# Nanobody mutants against a bacterial 2,3-dehydroadipyl-CoA hydratase

Target hydratase: MALTTYDRMDYYTVVCGRKESSNVSRTFPKPVIAAVEGLALGGGCEIMMACDIVVAAASARIGVPEVKLGVIPGGGGTQRLIQAIGKPKAMALLLSGDLIPAEQAGEWGLVSRVVPDGQALIEATALAQRIAANSPLAVALAKDAALQALETSLAQGLEHEKRNFYVAIHSADSREGQSAFLGKRTPEFTGE

Starting nanobody, numbered sequentially: EVQLVESGGGLVQAGDSLRLSCTASGRTLSRYAVAWFRQAPGKEREFVSVIIEAYDVTDYADSVRGRFSISADSAKNTVYLQMNSLKPEDTAVYYCAVSTRDVLFLYNPYNPDYHWGQGTQVTVSS

Computed backbone of the complex, before any changes:
Amino acid sequence: MALTTYDRMDYYTVVCGRKESSNVSRTFPKPVIAAVEGLALGGGCEIMMACDIVVAAASARIGVPEVKLGVIPGGGGTQRLIQAIGKPKAMALLLSGDLIPAEQAGEWGLVSRVVPDGQALIEATALAQRIAANSPLAVALAKDAALQALETSLAQGLEHEKRNFYVAIHSADSREGQSAFLGKRTPEFTGE
Amino acid sequence: EVQLVESGGGLVQAGDSLRLSCTASGRTLSRYAVAWFRQAPGKEREFVSVIIEAYDVTDYADSVRGRFSISADSAKNTVYLQMNSLKPEDTAVYYCAVSTRDVLFLYNPYNPDYHWGQGTQVTVSS
Repeated sequence: MALTTYDRMDYYTVVCGRKESSNVSRTFPKPVIAAVEGLALGGGCEIMMACDIVVAAASARIGVPEVKLGVIPGGGGTQRLIQAIGKPKAMALLLSGDLIPAEQAGEWGLVSRVVPDGQALIEATALAQRIAANSPLAVALAKDAALQALETSLAQGLEHEKRNFYVAIHSADSREGQSAFLGKRTPEFTGE
Repeated sequence: EVQLVESGGGLVQAGDSLRLSCTASGRTLSRYAVAWFRQAPGKEREFVSVIIEAYDVTDYADSVRGRFSISADSAKNTVYLQMNSLKPEDTAVYYCAVSTRDVLFLYNPYNPDYHWGQGTQVTVSS
């Protein structure tokens, strides 16, 4: 999976972590947030769908129009689109090459939130900061467990979740989180 | 490799129209994203408009929407920018750019996949 995050780009990924967006880099365990302004087509749509969370501006247009050039989406679009919005809607987009507006993408569950134009990065950054205030270990384990649902049976996924839960509950961050809650203070997580 | 030649710039009065042309050699433009950017003195290069002829898609910066129109003539391997109701703030060097790999980062002048023309000056006097 290719990950790119830049402050001045219309398509970018904000990796949530202990550092601000100026230190953001592609890493597997961290959340990946796409902020979309304008067009998310073909490879751009595929990168968007590979992210964990998608914030799109109201004027954004989204699709995988590769069939119009006699090819198909080659970066995972055929697979990720069906997973995100189900077969009938995905087939309509894949086979026609049609684009949909951001509001429709939000309604179908392809994007997480639709915001006013120019606000996608601001909202994505604010969300990344809220996530970064949580335990980095717990966030990574929650993401890892959730992603198993895309590739395993429910029974297998629940076993993976249980293992991740036991790692998290016995962590220093778990003890700090519970202590801070009881003491009505802000927790100081280390990722251990 | 692809080469782009812009033309059609000049000095005009506020309210006038101009049509810029971007003609390519070396590659056919119709399968790729072709964009216009502009750079005013002392400012960063900014997005103006984009066309992807094969996908029947166009888009515009908010500052020019409704006044500018992008189009293509595949037979001439040329993309046009029709600029109507020009304003002094439209004064800039206008650059044509083509992205030959993918439709990523279309609005970003720092996109490393863009191939650039040399630019054409547009000056709008009041």

The nanobody's CDR2 lay against target strand residues Leu39, Leu41 and Arg61 and a patch formed by Pro65, Lys68 and Leu69. CDR1 also reached Leu69, while CDR3 met Arg8, Gly38, Leu39, Leu41, Gly43 and Ile47.

All structures and binding changes were computed, and none was checked by measurement. Each mutant was compared with the reference, the best design up to then, beginning with the starting nanobody.

## I52L+Y55F+Y110N

Binder Ile52 grazed target Leu41, Tyr55 packed against Pro65, Lys68 and Leu69, and Tyr110 rested on Arg8. According to the prediction, the mutant bound worse than the reference. No reliable pose emerged to show whether the lost hydroxyl, the lost ring or the reshaped aliphatic side chain mattered.

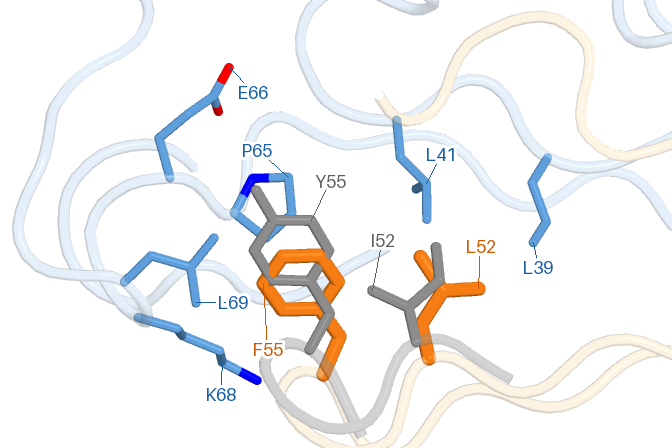
Y55F and I52L near target Leu41, Pro65, Lys68 and Leu69, with old side chains gray, new ones orange and target residues blue. Throughout, dashed lines are the polar contacts of just the one model drawn; the text counts only contacts that most of the models share.

## F105S+Y107G+Y110R

Binder Phe105 brushed target Thr4 and Tyr11, and Tyr110 met Arg8. Tyr107 covered Gly38 and Leu39, hydrogen-bonding to the latter's backbone. Binding was predicted to be far poorer, and the pose was uncertain. Removing three aromatic rings probably stripped away too much packing.

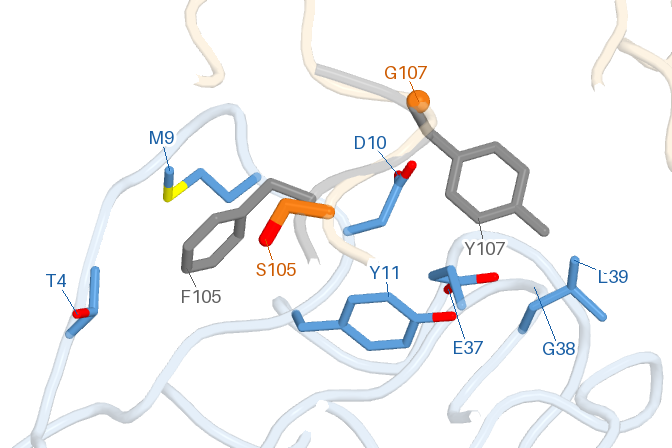
F105S and Y107G overlaid on the earlier pose, near target Tyr11, Gly38 and Leu39.

## Y55R+T58E+D59Y

Binder Tyr55 sat on the target's Lys68 patch, while Arg61 took a backbone hydrogen bond from Thr58 and a salt bridge from Asp59. The mutant showed a large loss in predicted affinity and could not be placed confidently. Bringing a positive charge near target Lys68 and removing the acid at 59 were both plausible causes.

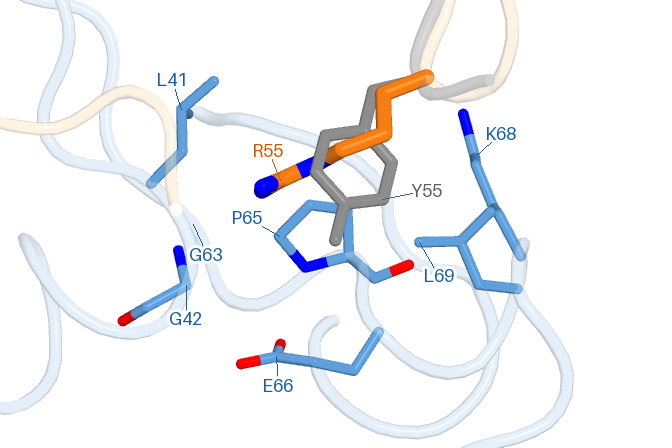
Y55R overlaid on the earlier pose, near target Pro65, Lys68 and Leu69.

## Y107G

This mutation removed the binder ring lying on target Gly38 and Leu39. Predicted binding went down sharply, with no dependable pose. In this setting the tyrosine apparently served as an anchor, and glycine offered no side chain to replace it.

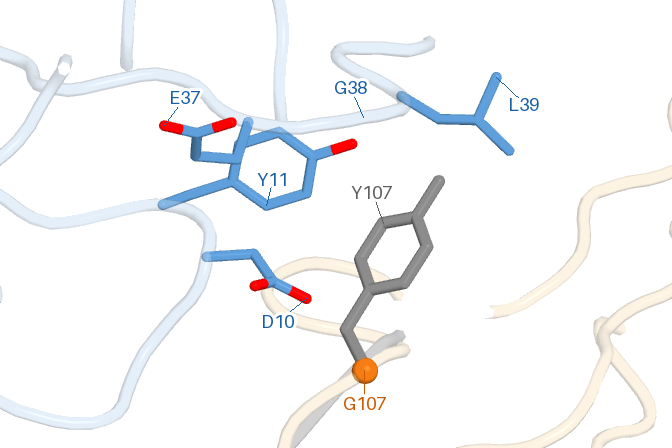
Y107G overlaid on the earlier pose, near target Gly38 and Leu39.

## Y107G+D113S

The same tyrosine was removed along with binder Asp113, which had no lasting target contact. The pair was computed to be strongly destabilizing for binding, and no clear pose formed. Removing that acid evidently did not compensate for the ring.

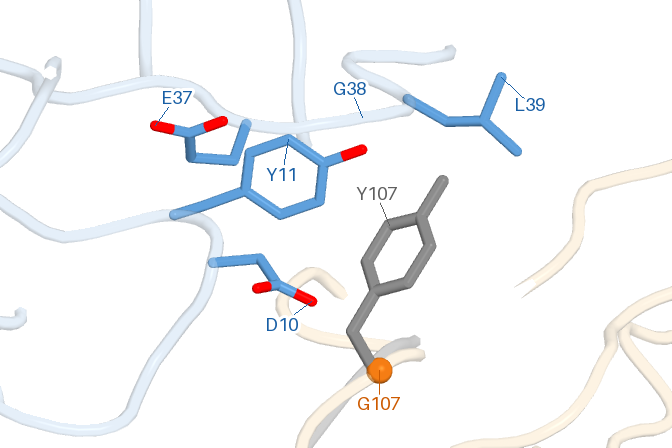
Y107G overlaid on the earlier pose, near target Glu37, Gly38 and Leu39.

## D59R+L106F

Binder Asp59 paired with target Arg61, and Leu106 lightly touched Leu39. The mutant was predicted to bind far more loosely and lacked a reliable pose. Two facing arginines may have repelled each other, though the bulkier phenylalanine could also have interfered.

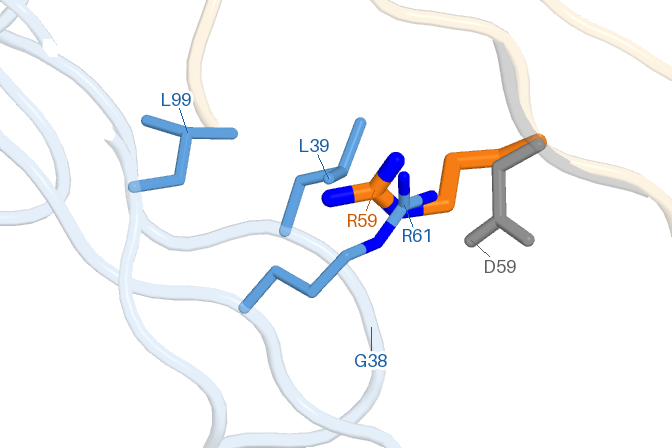
D59R overlaid on the earlier pose, near target Leu39 and Arg61.

## Y107G+N111R+D113S

Binder Tyr107 lay on target Gly38 and Leu39, whereas Asn111 and Asp113 had no persistent partners. By the prediction, this mutant bound better, and it became the reference.

It adopted a different pose, with Arg111 against target Tyr11 and neither Gly107 nor Ser113 in steady contact. Only N111R separated it from Y107G+D113S, so the arginine made the difference in this background. Its long, flat-ended side chain suits an aromatic partner and probably supplied a new anchor.

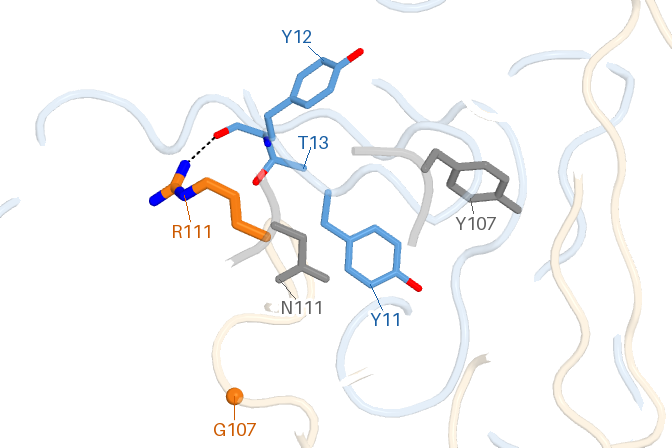
Y107G and N111R near target Tyr11 and Tyr12, with the old binder overlaid on the new pose.

## R31Y+I52V+D59E

Binder Arg31 packed against target Leu69, Ile52 grazed Leu41, and Asp59 touched Leu39 while pairing with Arg61. Binding was predicted to be poorer.

In a shifted pose, Tyr31 lost contact and Val52 brushed target Leu39. Glu59 kept the salt bridge, but binder Thr58 lost its bond to Arg61 and Val57 left Leu39. New contacts from binder Ala35, Leu104 and Leu106 apparently did not offset these losses.

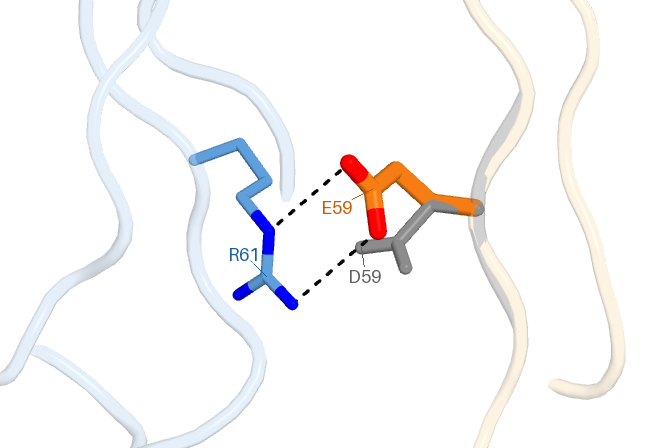
D59E beside target Arg61, with the old binder overlaid on the new pose.

## Y110F

Binder Tyr110 now rested on target Tyr11. Predicted affinity was about level with the reference, which was retained. The pose shifted, Phe110 only skimmed target Ser21, and binder Asp59 lost its salt bridge to Arg61. Neither the hydroxyl nor that bridge seemed essential here.

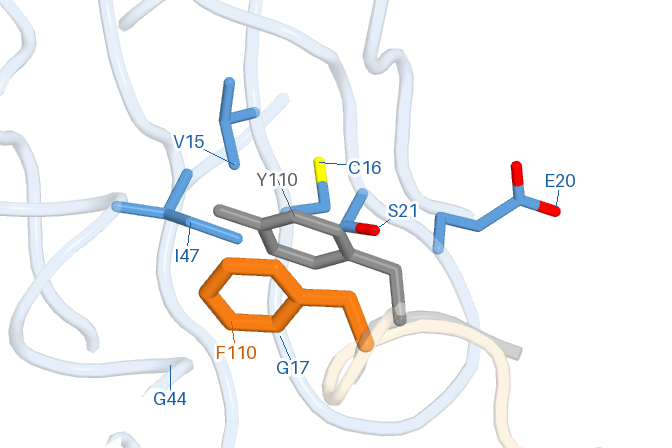
Y110F near target Val15, Ser21 and Ile47.

## I52S+T58R+Y110R

Binder Ile52 grazed target Leu41, the Thr58 backbone bonded to Arg61, and Tyr110 met Tyr11. Computed binding fell steeply, leaving no trustworthy pose. Arg58 may have been repelled by target Arg61, or the small, polar Ser52 may have left CDR2 poorly supported.

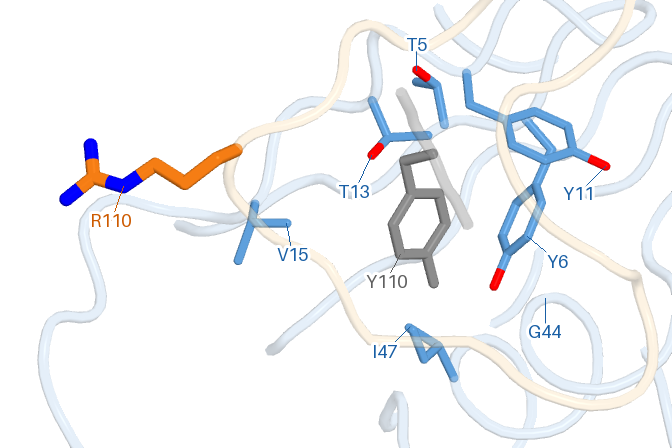
Y110R overlaid on the earlier pose, near target Tyr6, Tyr11 and Val15.

## Y110R+P112S

Binder Tyr110 packed against target Tyr11, and Pro112 had no steady partner. The pair was predicted to stabilize binding and became the reference.

The pose shifted, bringing Arg110 onto target Gly38 and Ser112 lightly against Asp10. New hydrogen bonds joined the binder's Gly107 backbone to the target's Leu41 backbone, its Tyr55 backbone to Lys68, and its framework Arg65 to Ser59. The Asp59 salt bridge was lost. Removing proline may have let CDR3 settle closer, but neither mutation was tried alone, and Y110R had also appeared in two much poorer mutants.

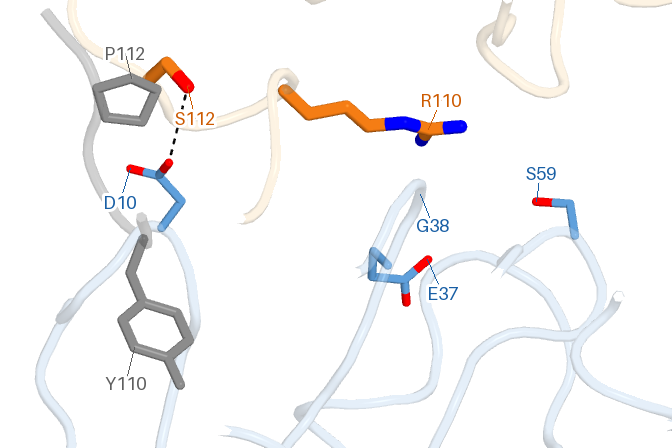
Y110R and P112S near target Asp10 and Gly38, with the old binder overlaid on the new pose.

## L106I

Binder Leu106 made only glancing contact with target Leu41, Gly43 and Gly44. The mutant was expected to bind more tightly and became the reference. Ile106 just brushed target Asp10 and Leu41, while binder Tyr55 gained packing on Leu41. The faint direct contacts did not explain the gain, which may have come from a branched side chain steadying the loop.

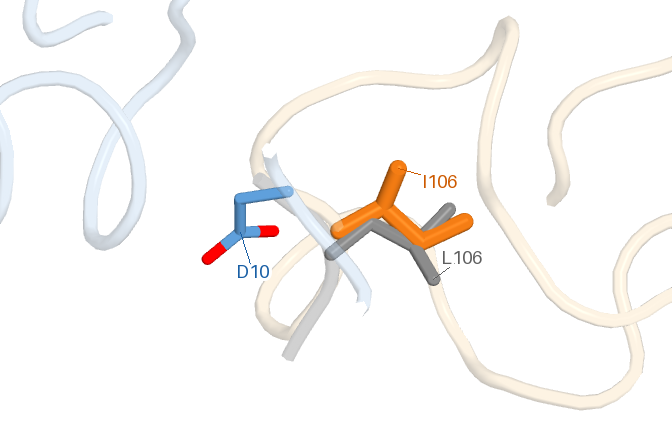
L106I beside target Asp10.

## N108D+P109S+S113R

Binder Asn108 packed on target Asp10 and hydrogen-bonded to the backbones of Asp10 and Glu37. Pro109 covered Leu39 and Leu41, and Ser113 had no steady partner. According to the prediction, the mutant bound worse.

The pose moved, leaving Asp108 grazing target Ile47, Ser109 grazing Tyr11 and Arg113 unengaged. Binder Arg31 and Tyr55 also lost contacts, although Leu104 gained target Val71. Aspartate cannot donate hydrogen bonds as asparagine does, and serine covers leucines poorly, so either could have been responsible.

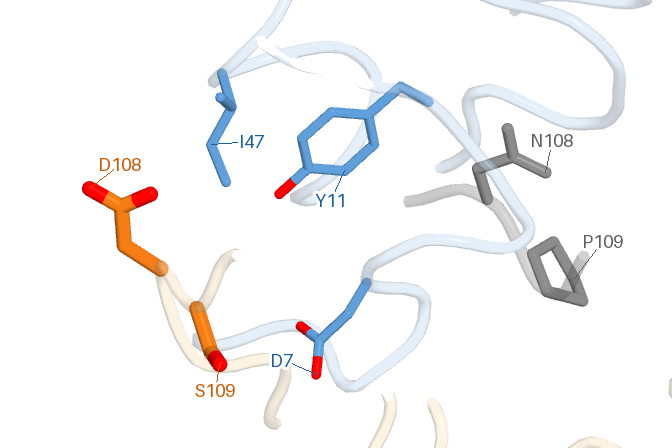
N108D and P109S near target Tyr11 and Ile47, with the old binder overlaid on the new pose.

## Y55S

Binder Tyr55 packed against target Leu41, Pro65, Lys68 and Leu69, with a backbone hydrogen bond to Lys68. Binding was predicted to be far poorer.

Ser55 retained only packing on target Lys68. As the pose shifted, binder Asp59 left Leu39 and Arg65 left Ser59, while Leu104 gained Gly43 and Glu66. Serine was probably too small to cover this largely nonpolar patch.

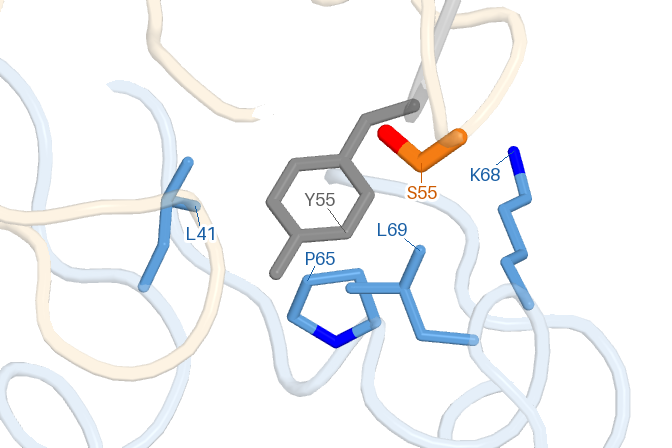
Y55S near target Leu41, Pro65, Lys68 and Leu69.

## A54Y+D102Y+S112I

Binder Ala54 skimmed target Lys68 and Leu69, Asp102 skimmed Leu69, and Ser112 by now had no steady contact. The mutant showed a large loss in predicted affinity, without a reliable pose. The larger side chains may have crowded the interface, but none could be singled out.

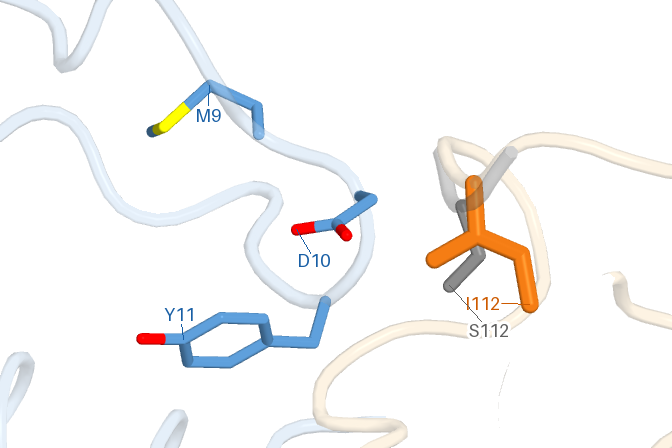
S112I near target Met9, Asp10 and Tyr11.

## The final design

The best design carried L106I+Y107G+Y110R+N111R+P112S+D113S, all in CDR3. It was predicted to bind far better than the starting nanobody, with moderate confidence in the modelled interface.

Final nanobody: EVQLVESGGGLVQAGDSLRLSCTASGRTLSRYAVAWFRQAPGKEREFVSVIIEAYDVTDYADSVRGRFSISADSAKNTVYLQMNSLKPEDTAVYYCAVSTRDVLFIGNPRRSSYHWGQGTQVTVSS

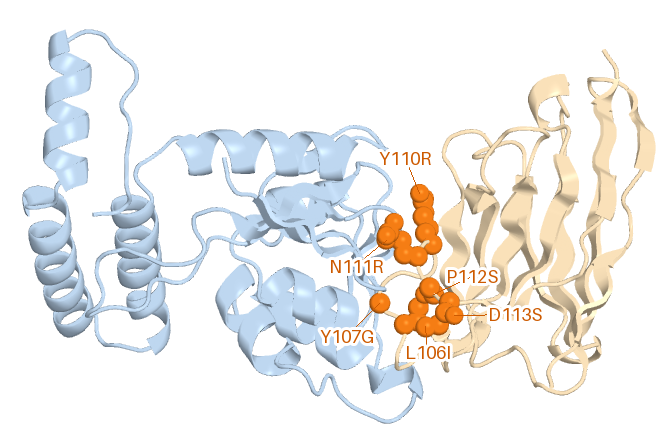
The final complex, with the target pale blue, the binder pale orange and the changed side chains as orange spheres.

## What the target wants

The predictions favored a large ring at binder position 55, covering target Leu41, Pro65, Lys68 and Leu69. They also favored arginine at 111, which finally formed a salt bridge with target Asp7, packed on Asp10 and Tyr12, and hydrogen-bonded to Tyr12.

Between these anchors, the favored CDR3 had isoleucine at 106, glycine at 107 for close backbone bonding, a neutral hydrogen-bond donor at 108 and nonpolar proline at 109 over target Leu39 and Leu41. Binder Arg110 covered Gly38, and the Thr58 backbone held Arg61. Binder Asp62 remained near target Asp117, a possible repulsion that no mutation addressed directly.

The predictions argued against shrinking Tyr55 or removing Tyr107 without Arg111. Less certainly, since these came in combinations, they disfavored arginine near target Arg61, replacing Asn108 and Pro109, and added bulk at binder positions 54, 102 and 112.